The target is a YdhG-like domain-containing protein from Actinomycetes.

Target sequence: MALKTLDEFLGTIPQGDKRDRMVEVLDWVASTYPELELRIAWNQPMFTHHGTFIIGFSAASKHMAMAPERHTMIHFEDFMKSRGTDHGKMFARQPWAKPFDYELATAFTDYQLETKKDVTSFWMPKEG

Starting binder sequence: MLLEIFDKVFEEFIKENPEAVELMAKGMMSPEKFADEVDEALEKYFPRFLERAKAEAKRRGLKPFTKKEIDQLDVNFFQELFAEADKVVKSLQ

This is the structural model for those sequences.
């Protein structure tokens, strides 16, 4: 099933508090970072800047999640631990039952923008 | 030299573990269903990859990787796995 619009994505989240939370967070990103472009890719809302991926969001039954990229997850590992953020290798989980962590979202987004300011590909290129 | 080792070992790794690409693709398309399974599996895949990268560096007579180099291998691994999964997702559309 391919989701092409934000409304289609939001429709996959049950109407009520969870959908309202996702809308609130996405609106916050768009208003705080007006330079970002929102698109649906891989059935998920993703914010890009001049064609490069910055931050994406997803929804599950118990949490939503935000995903920068692996280099950003590594950079903020200690910060996430200090705040009790449940996270995997590629995303930070934000339980619906708790307030969304806008400070962490700001940290992720700012770092993605800074480290990817000269990146022209969609994903961060490999280096070495 | 880091990229040369990465490219060789990554290519071999995904040939031997094609399910890693498929699982990543599932997680990209349906995180609500597969995110926990993907996360658990990814915690196993990078150490396996890293062990092979270390073995290749030793075979070439190189010093053990520094922490910075291991972090860079980590970044490269997940970004390239993501890129391979993206190809799979796009081929289905």
């Amino acid at each position: 099933m391919a989701l092409k619009t934000l409304d289609e994505f939001l429709g996959t989240i049950p109407q009520g508090d969870k959908r309202d939370r996702m809308v609130e967070v996405l609106d916050w990103v768009a208003s705080t970072y007006p330079e970002l472009e929102l698109r649906i890719a891989w059935n998920q809302p993703m914010f890009t800047h001049h064609g490069t991926f910055i931050i994406g969001f997803s929804a599950a039954s118990k949490h939503m999640a935000m995903a920068p990229e692996r280099h950003t997850m590594i950079h903020f590992e200690d910060f996430m631990k200090s705040r009790g953020t449940d996270h995997g290798k590629m995303f930070a989980r934000q339980p619906w039952a708790k307030p969304f962590d806008y400070e962490l979202a700001t940290a992720f987004t700012d770092y993605q923008l800074e480290t990817k300011k000269d990146v022209t590909s969609f994903w961060m290129p490999k280096e070495g | 030299m880091l990229l040369e080792i990465f490219d060789k070992v990554f290519e071999e790794f995904i040939k031997e573990n094609p399910e890693a690409v498929e699982l990543m693709a599932k997680g990209m398309m349906s995180p609500e269903k597969f995110a926990d399974e993907v996360d658990e599996a990814l915690e196993k895949y990078f150490p396996r990859f890293l062990e092979r990268a270390k073995a290749e560096a030793k075979r070439r007579g190189l010093k053990p990787f520094t922490k910075k180099e291991i972090d860079q291998l980590d970044v490269n691994f997940f970004q390239e796995l993501f890129a391979e999964a993206d190809k799979v997702v796009k081929s289905l559309q």

All structures and binding changes here are computed rather than measured, and reflect how a structure prediction model judges each variant's interface.

The first mutant is L2V/E32Q. The binder's L2, in helix 1, touches target G128, and its E32, in helix 3, touches target A60. Predicted affinity is lower, so the starting design remains the running best. Q32 still meets A60, but V2 has no stable partner. Valine may be too short, though neither edit is tested alone.

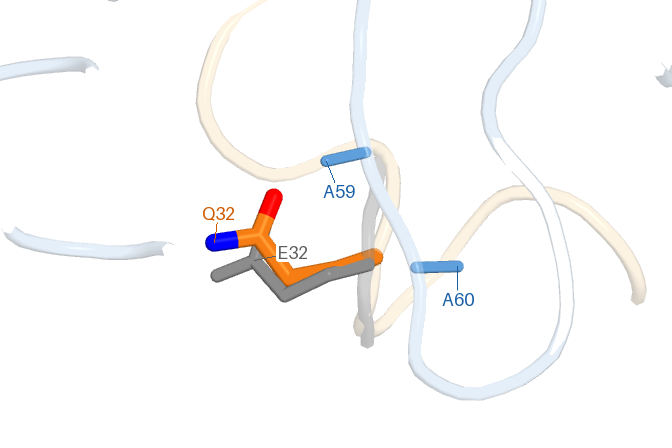
E32Q is shown near target A59 and A60, with the old side chain gray, the new one orange and target residues blue. These views use one predicted model apiece and draw its polar contacts as dashes; the description keeps to bonds found in a majority of the models.

N76S changes a helix 4 asparagine that rests against target K126 and hydrogen-bonds to the E127 backbone. The result is a large predicted loss. Serine keeps the K126 contact but loses the bond, and binder L2 and Q72 also release the target's tail. Asparagine's reach probably helps anchor that segment.

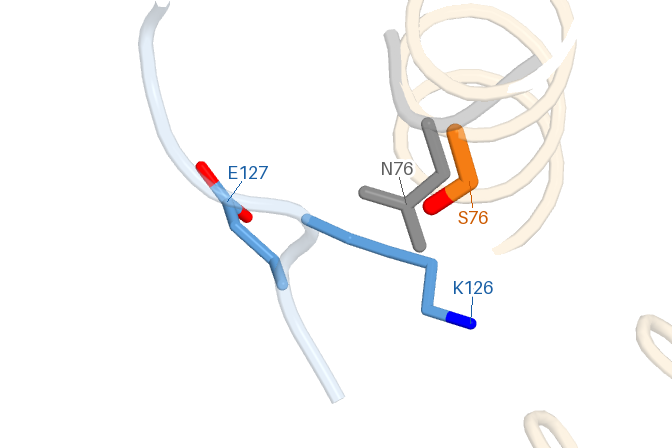
N76S is shown with target K126 and E127.

L3N replaces a helix 1 leucine lying against target K126 and G128. The calculation disfavors it. Asparagine retains only G128, suggesting that leucine better suits the hydrocarbon part of the lysine.

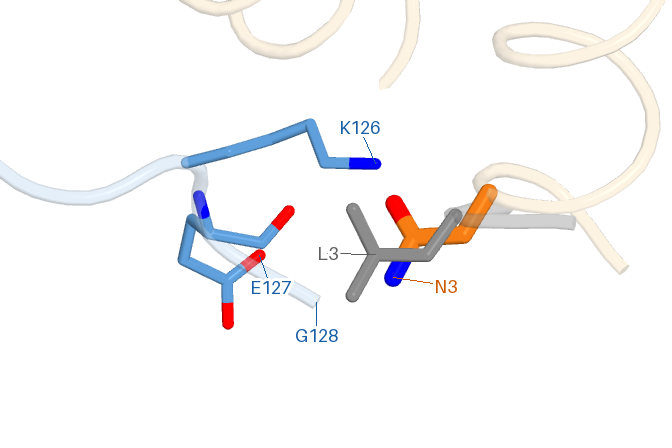
Binder edit L3N appears beside target K126, E127 and G128.

M29H/Q72R alters a helix 2 methionine that touches target W42 and bonds through its backbone to N43, plus a helix 4 glutamine touching target E127. This mutant is less likely to bind, by the model. Histidine loses W42, while arginine adds a hydrogen bond to the target's G128 backbone. Lost packing may outweigh that bond, but the edits cannot be separated.

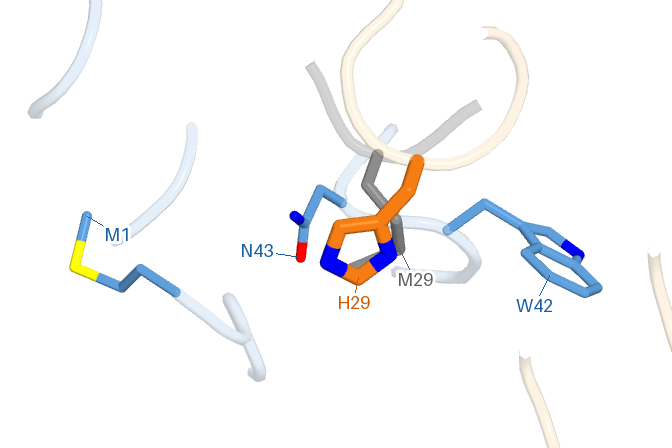
M29H is shown with target M1, W42 and N43.

F78E swaps out a helix 4 phenylalanine nestled among target R70, K89 and M90. Predicted affinity is higher, and this becomes the running best. Glutamate still touches R70 and M90 and hydrogen-bonds to the R70 backbone, while contacts around binder P31 rearrange. A polar group plausibly suits this positively charged neighborhood better than an aromatic ring.

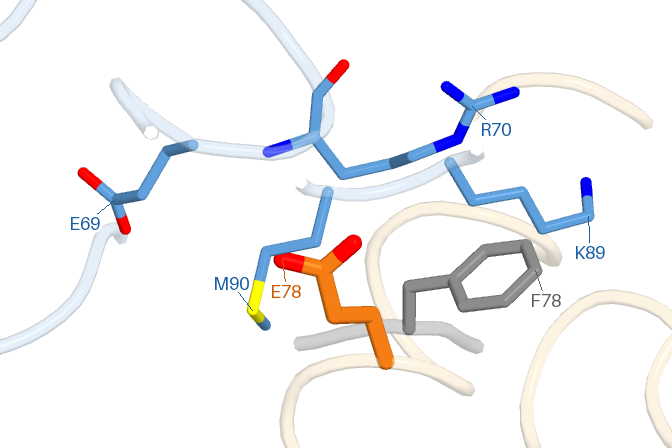
F78E appears among target E69, R70, K89 and M90.

With F78E carried forward, D74G removes a helix 4 aspartate that forms salt bridges with target R70 and K89. A predicted loss follows. Glycine only grazes R70; the missing charge and glycine's tendency to loosen helices could both contribute.

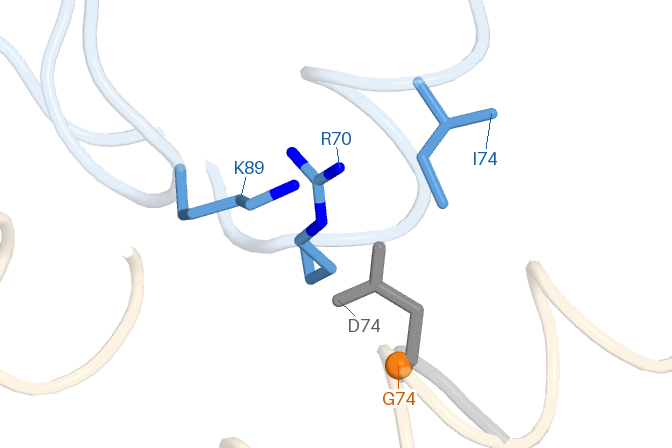
D74G is shown with target R70, I74 and K89.

Further along helix 4, D86L replaces an aspartate that both touches and hydrogen-bonds to target W42. The edit is disfavored by the calculation. Leucine makes little contact and cannot accept a bond from tryptophan's ring NH, which seems to matter more here than hydrophobicity.

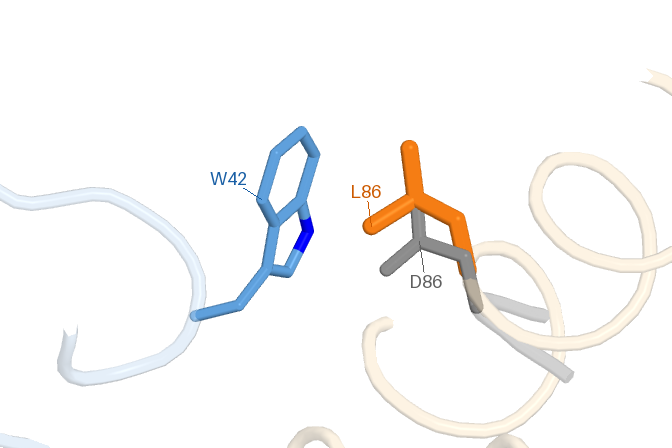
D86L appears beside target W42.

D36T edits a helix 3 aspartate paired with target R93. Predicted affinity is about the same, and the edit is not kept. Threonine has no lasting target contact, so this salt bridge appears dispensable.

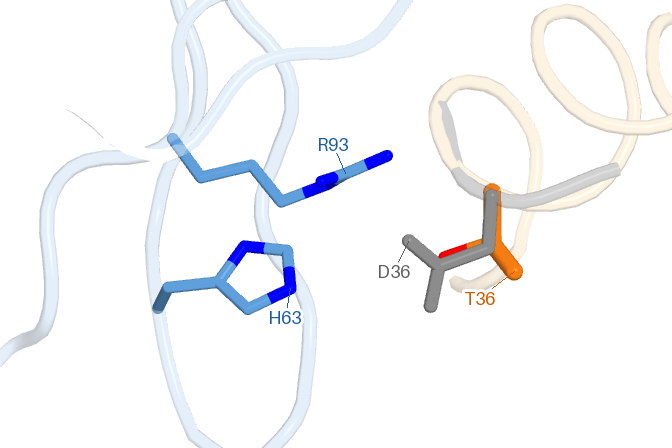
D36T is shown with target H63 and R93.

D36E lengthens that same partner of target R93 while preserving its charge. Again the prediction hardly moves, and D36 stays. Glutamate also loses the bridge, a reminder that matching charge does not guarantee matching geometry.

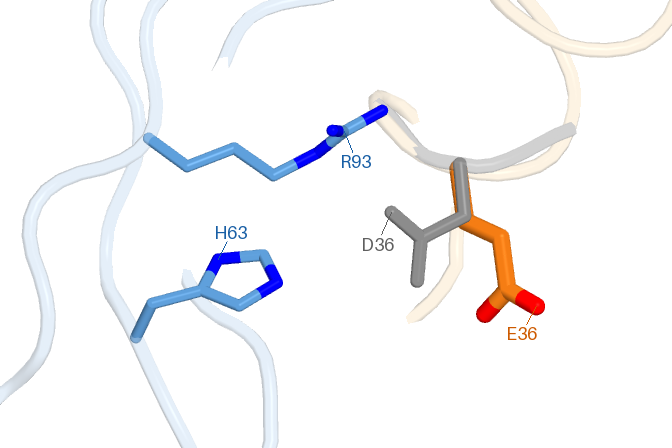
D36E is shown with target H63 and R93.

E80M replaces a helix 4 glutamate that lies along target K126 and forms a salt bridge with it. The calculation has no clear preference, so E80 remains. Methionine preserves the packing alone, which may be enough here.

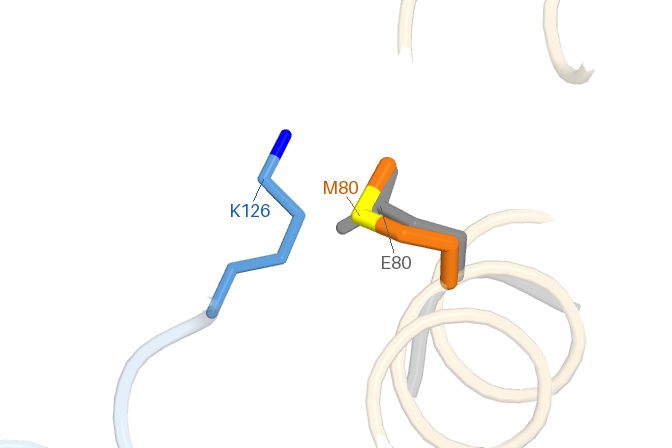
E80M appears beside target K126.

Q79K changes a helix 4 glutamate that touches target W123 in the running best. It brings a predicted gain and is carried forward with F78E. Lysine forms a salt bridge with target E69, bonds to the M124 backbone and lies along M124, P125 and K126. Its length and charge probably offset losses elsewhere, including binder E78's hydrogen bond.

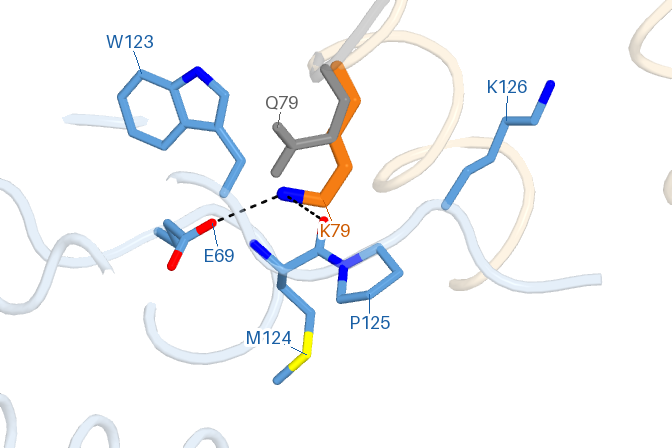
Q79K is shown with target E69 and W123 through K126.

F34H alters a helix 3 phenylalanine in contact with target W42, Q44 and F91. By the model, binding is less likely. Histidine trades W42 for target S58, and binder P31 loses its hold on target L3, N43 and Q44. The larger, nonpolar ring seems a better match for this aromatic patch.

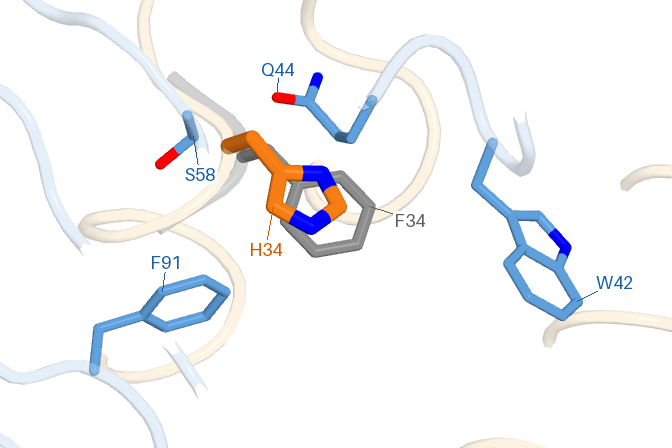
F34H appears among target W42, Q44, S58 and F91.

D71V replaces a helix 4 aspartate resting against target I74. Predicted affinity falls. Valine touches the same residue, so the contacts do not explain the result.

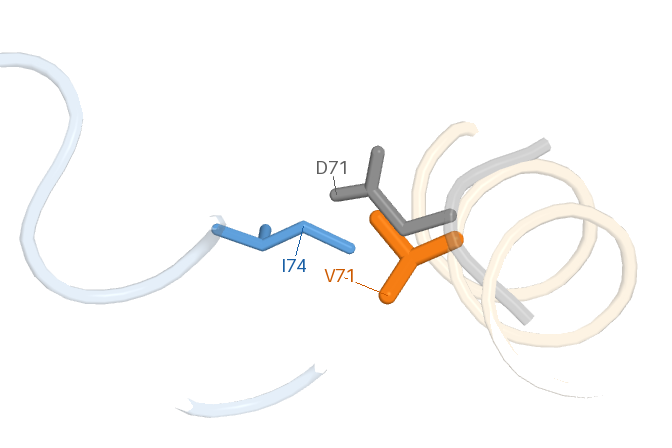
D71V is shown beside target I74.

E78Q/A83D edits two helix 4 residues: the glutamate touching target R70 and M90, and an alanine with no stable target partner. The calculation favors the pair, and both join Q79K in the running best. Q78 restores the bond to the R70 backbone and reaches target W123, which D83 only brushes. Binder K79 meanwhile loses its links to target E69 and M124. Position 78 may need hydrogen bonding more than charge, although neither edit can take sole credit.

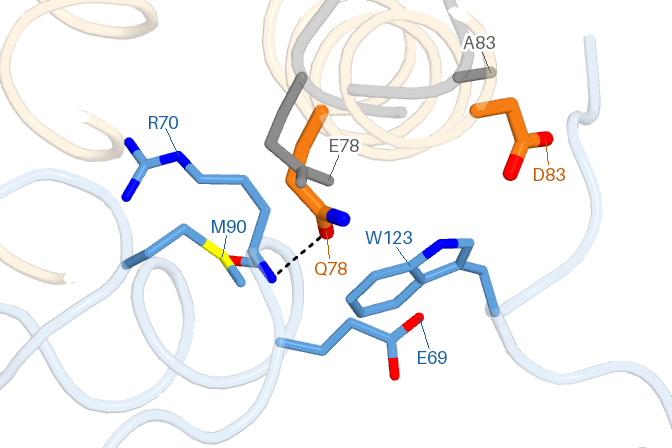
E78Q/A83D is shown with target E69, R70, M90 and W123.

E80D shortens the binder glutamate paired with target K126. Predicted affinity is essentially unchanged, and the edit is set aside. Aspartate keeps both packing and salt bridge. Together with E80M, this suggests a tolerant position.

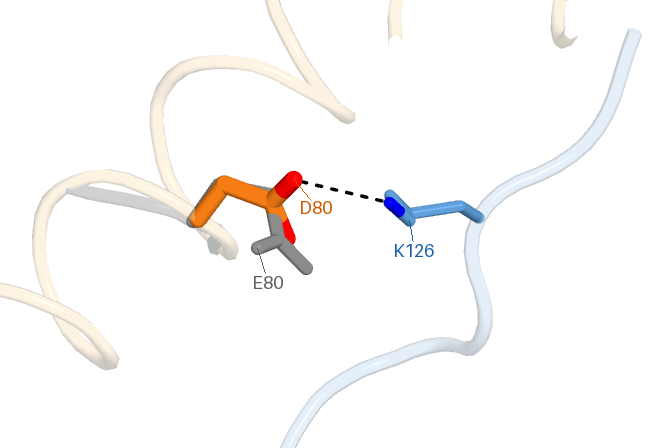
E80D appears beside target K126.

E43W replaces a helix 3 glutamate that touches target K89 and bonds to its backbone. The model rates it about level with the running best, which stands. Tryptophan only skims K89, and binder F46 loses that residue too, so these contacts apparently contribute little.

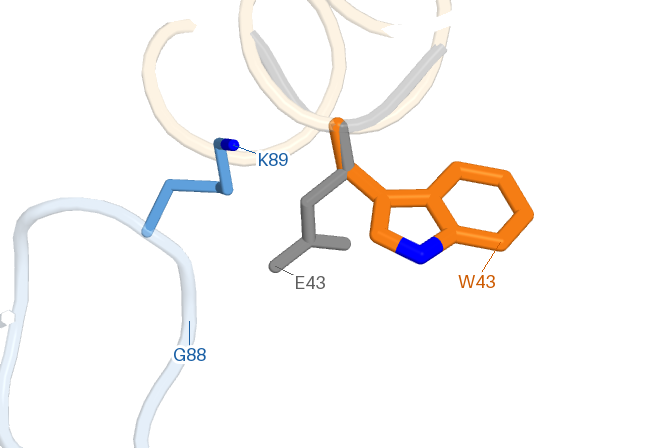
E43W is shown with target G88 and K89.

D7N/V75S changes a helix 1 aspartate salt-bridged to target K126 and a helix 4 valine set against target R70 and H71. The outcome is a predicted loss. Asparagine offers K126 a neutral hydrogen bond, while serine makes only glancing contact with target R70, H71 and I74. Lost charge, lost packing or both could be responsible.

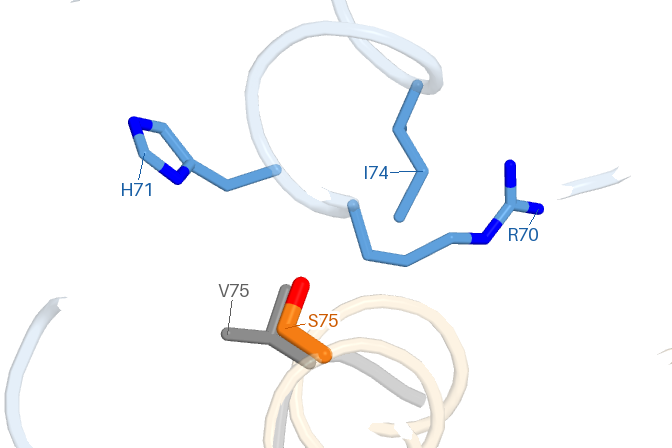
V75S appears with target R70, H71 and I74.

L2K/L42V replaces two leucines, one in helix 1 touching target G128 and one in helix 3 touching target K89 and M90. Predicted affinity is far lower. K2 scarcely reaches G128, V42 loses M90, and binder Q78 loses its bond to target R70. The shorter valine may unsettle packing around M90, but the lysine could also be to blame.

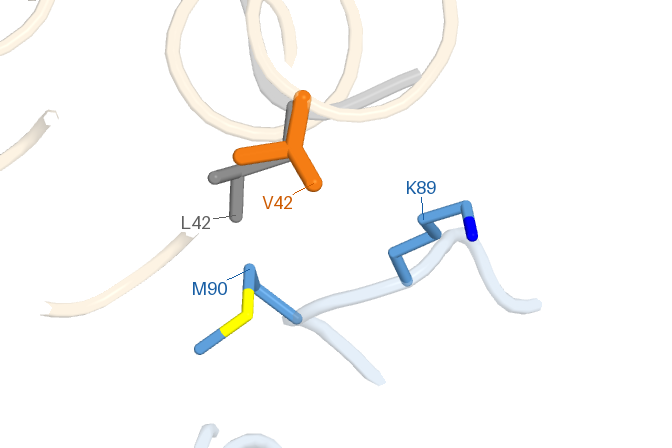
L42V is shown with target K89 and M90.

The best design overall carries F78Q/Q79K/A83D relative to the start and is far more likely to bind, by the model, with a confidently predicted interface.

Final sequence: MLLEIFDKVFEEFIKENPEAVELMAKGMMSPEKFADEVDEALEKYFPRFLERAKAEAKRRGLKPFTKKEIDQLDVNFQKELFDEADKVVKSLQ

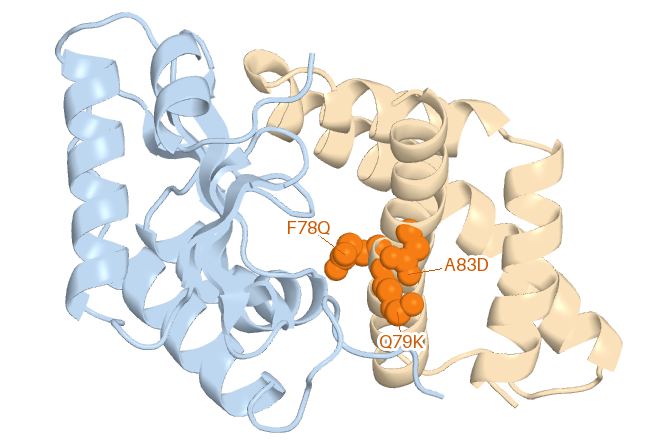
The final complex shows the target in pale blue, the binder in pale orange and side chains that differ from the start as orange spheres.

For this target, the predictions favor an interface carried mainly by binder helices 3 and 4. Helix 4 does best with a polar residue at 78 that can reach the target's R70 backbone, and lysine at 79 alongside target W123 through K126. Aspartates are preferred at 71, 74 and 86, facing target I74, the R70 and K89 pair, and W42 respectively. Binder D83's own contribution is unresolved. The target's tail appears best held by asparagine at binder position 76 and leucine at 3, and its W42 and F91 patch by phenylalanine at 34. Paired edits suggest, less firmly, keeping binder L2, D7, L42 and V75.

The calculation disfavors shortening the binder's polar anchors at 74 and 76, putting hydrophobic residues at 71 or 86, and making 3 or 34 more polar. Binder positions 36, 43 and 80 tolerate the replacements tried, so a modelled salt bridge or hydrogen bond does not by itself mark a residue as essential.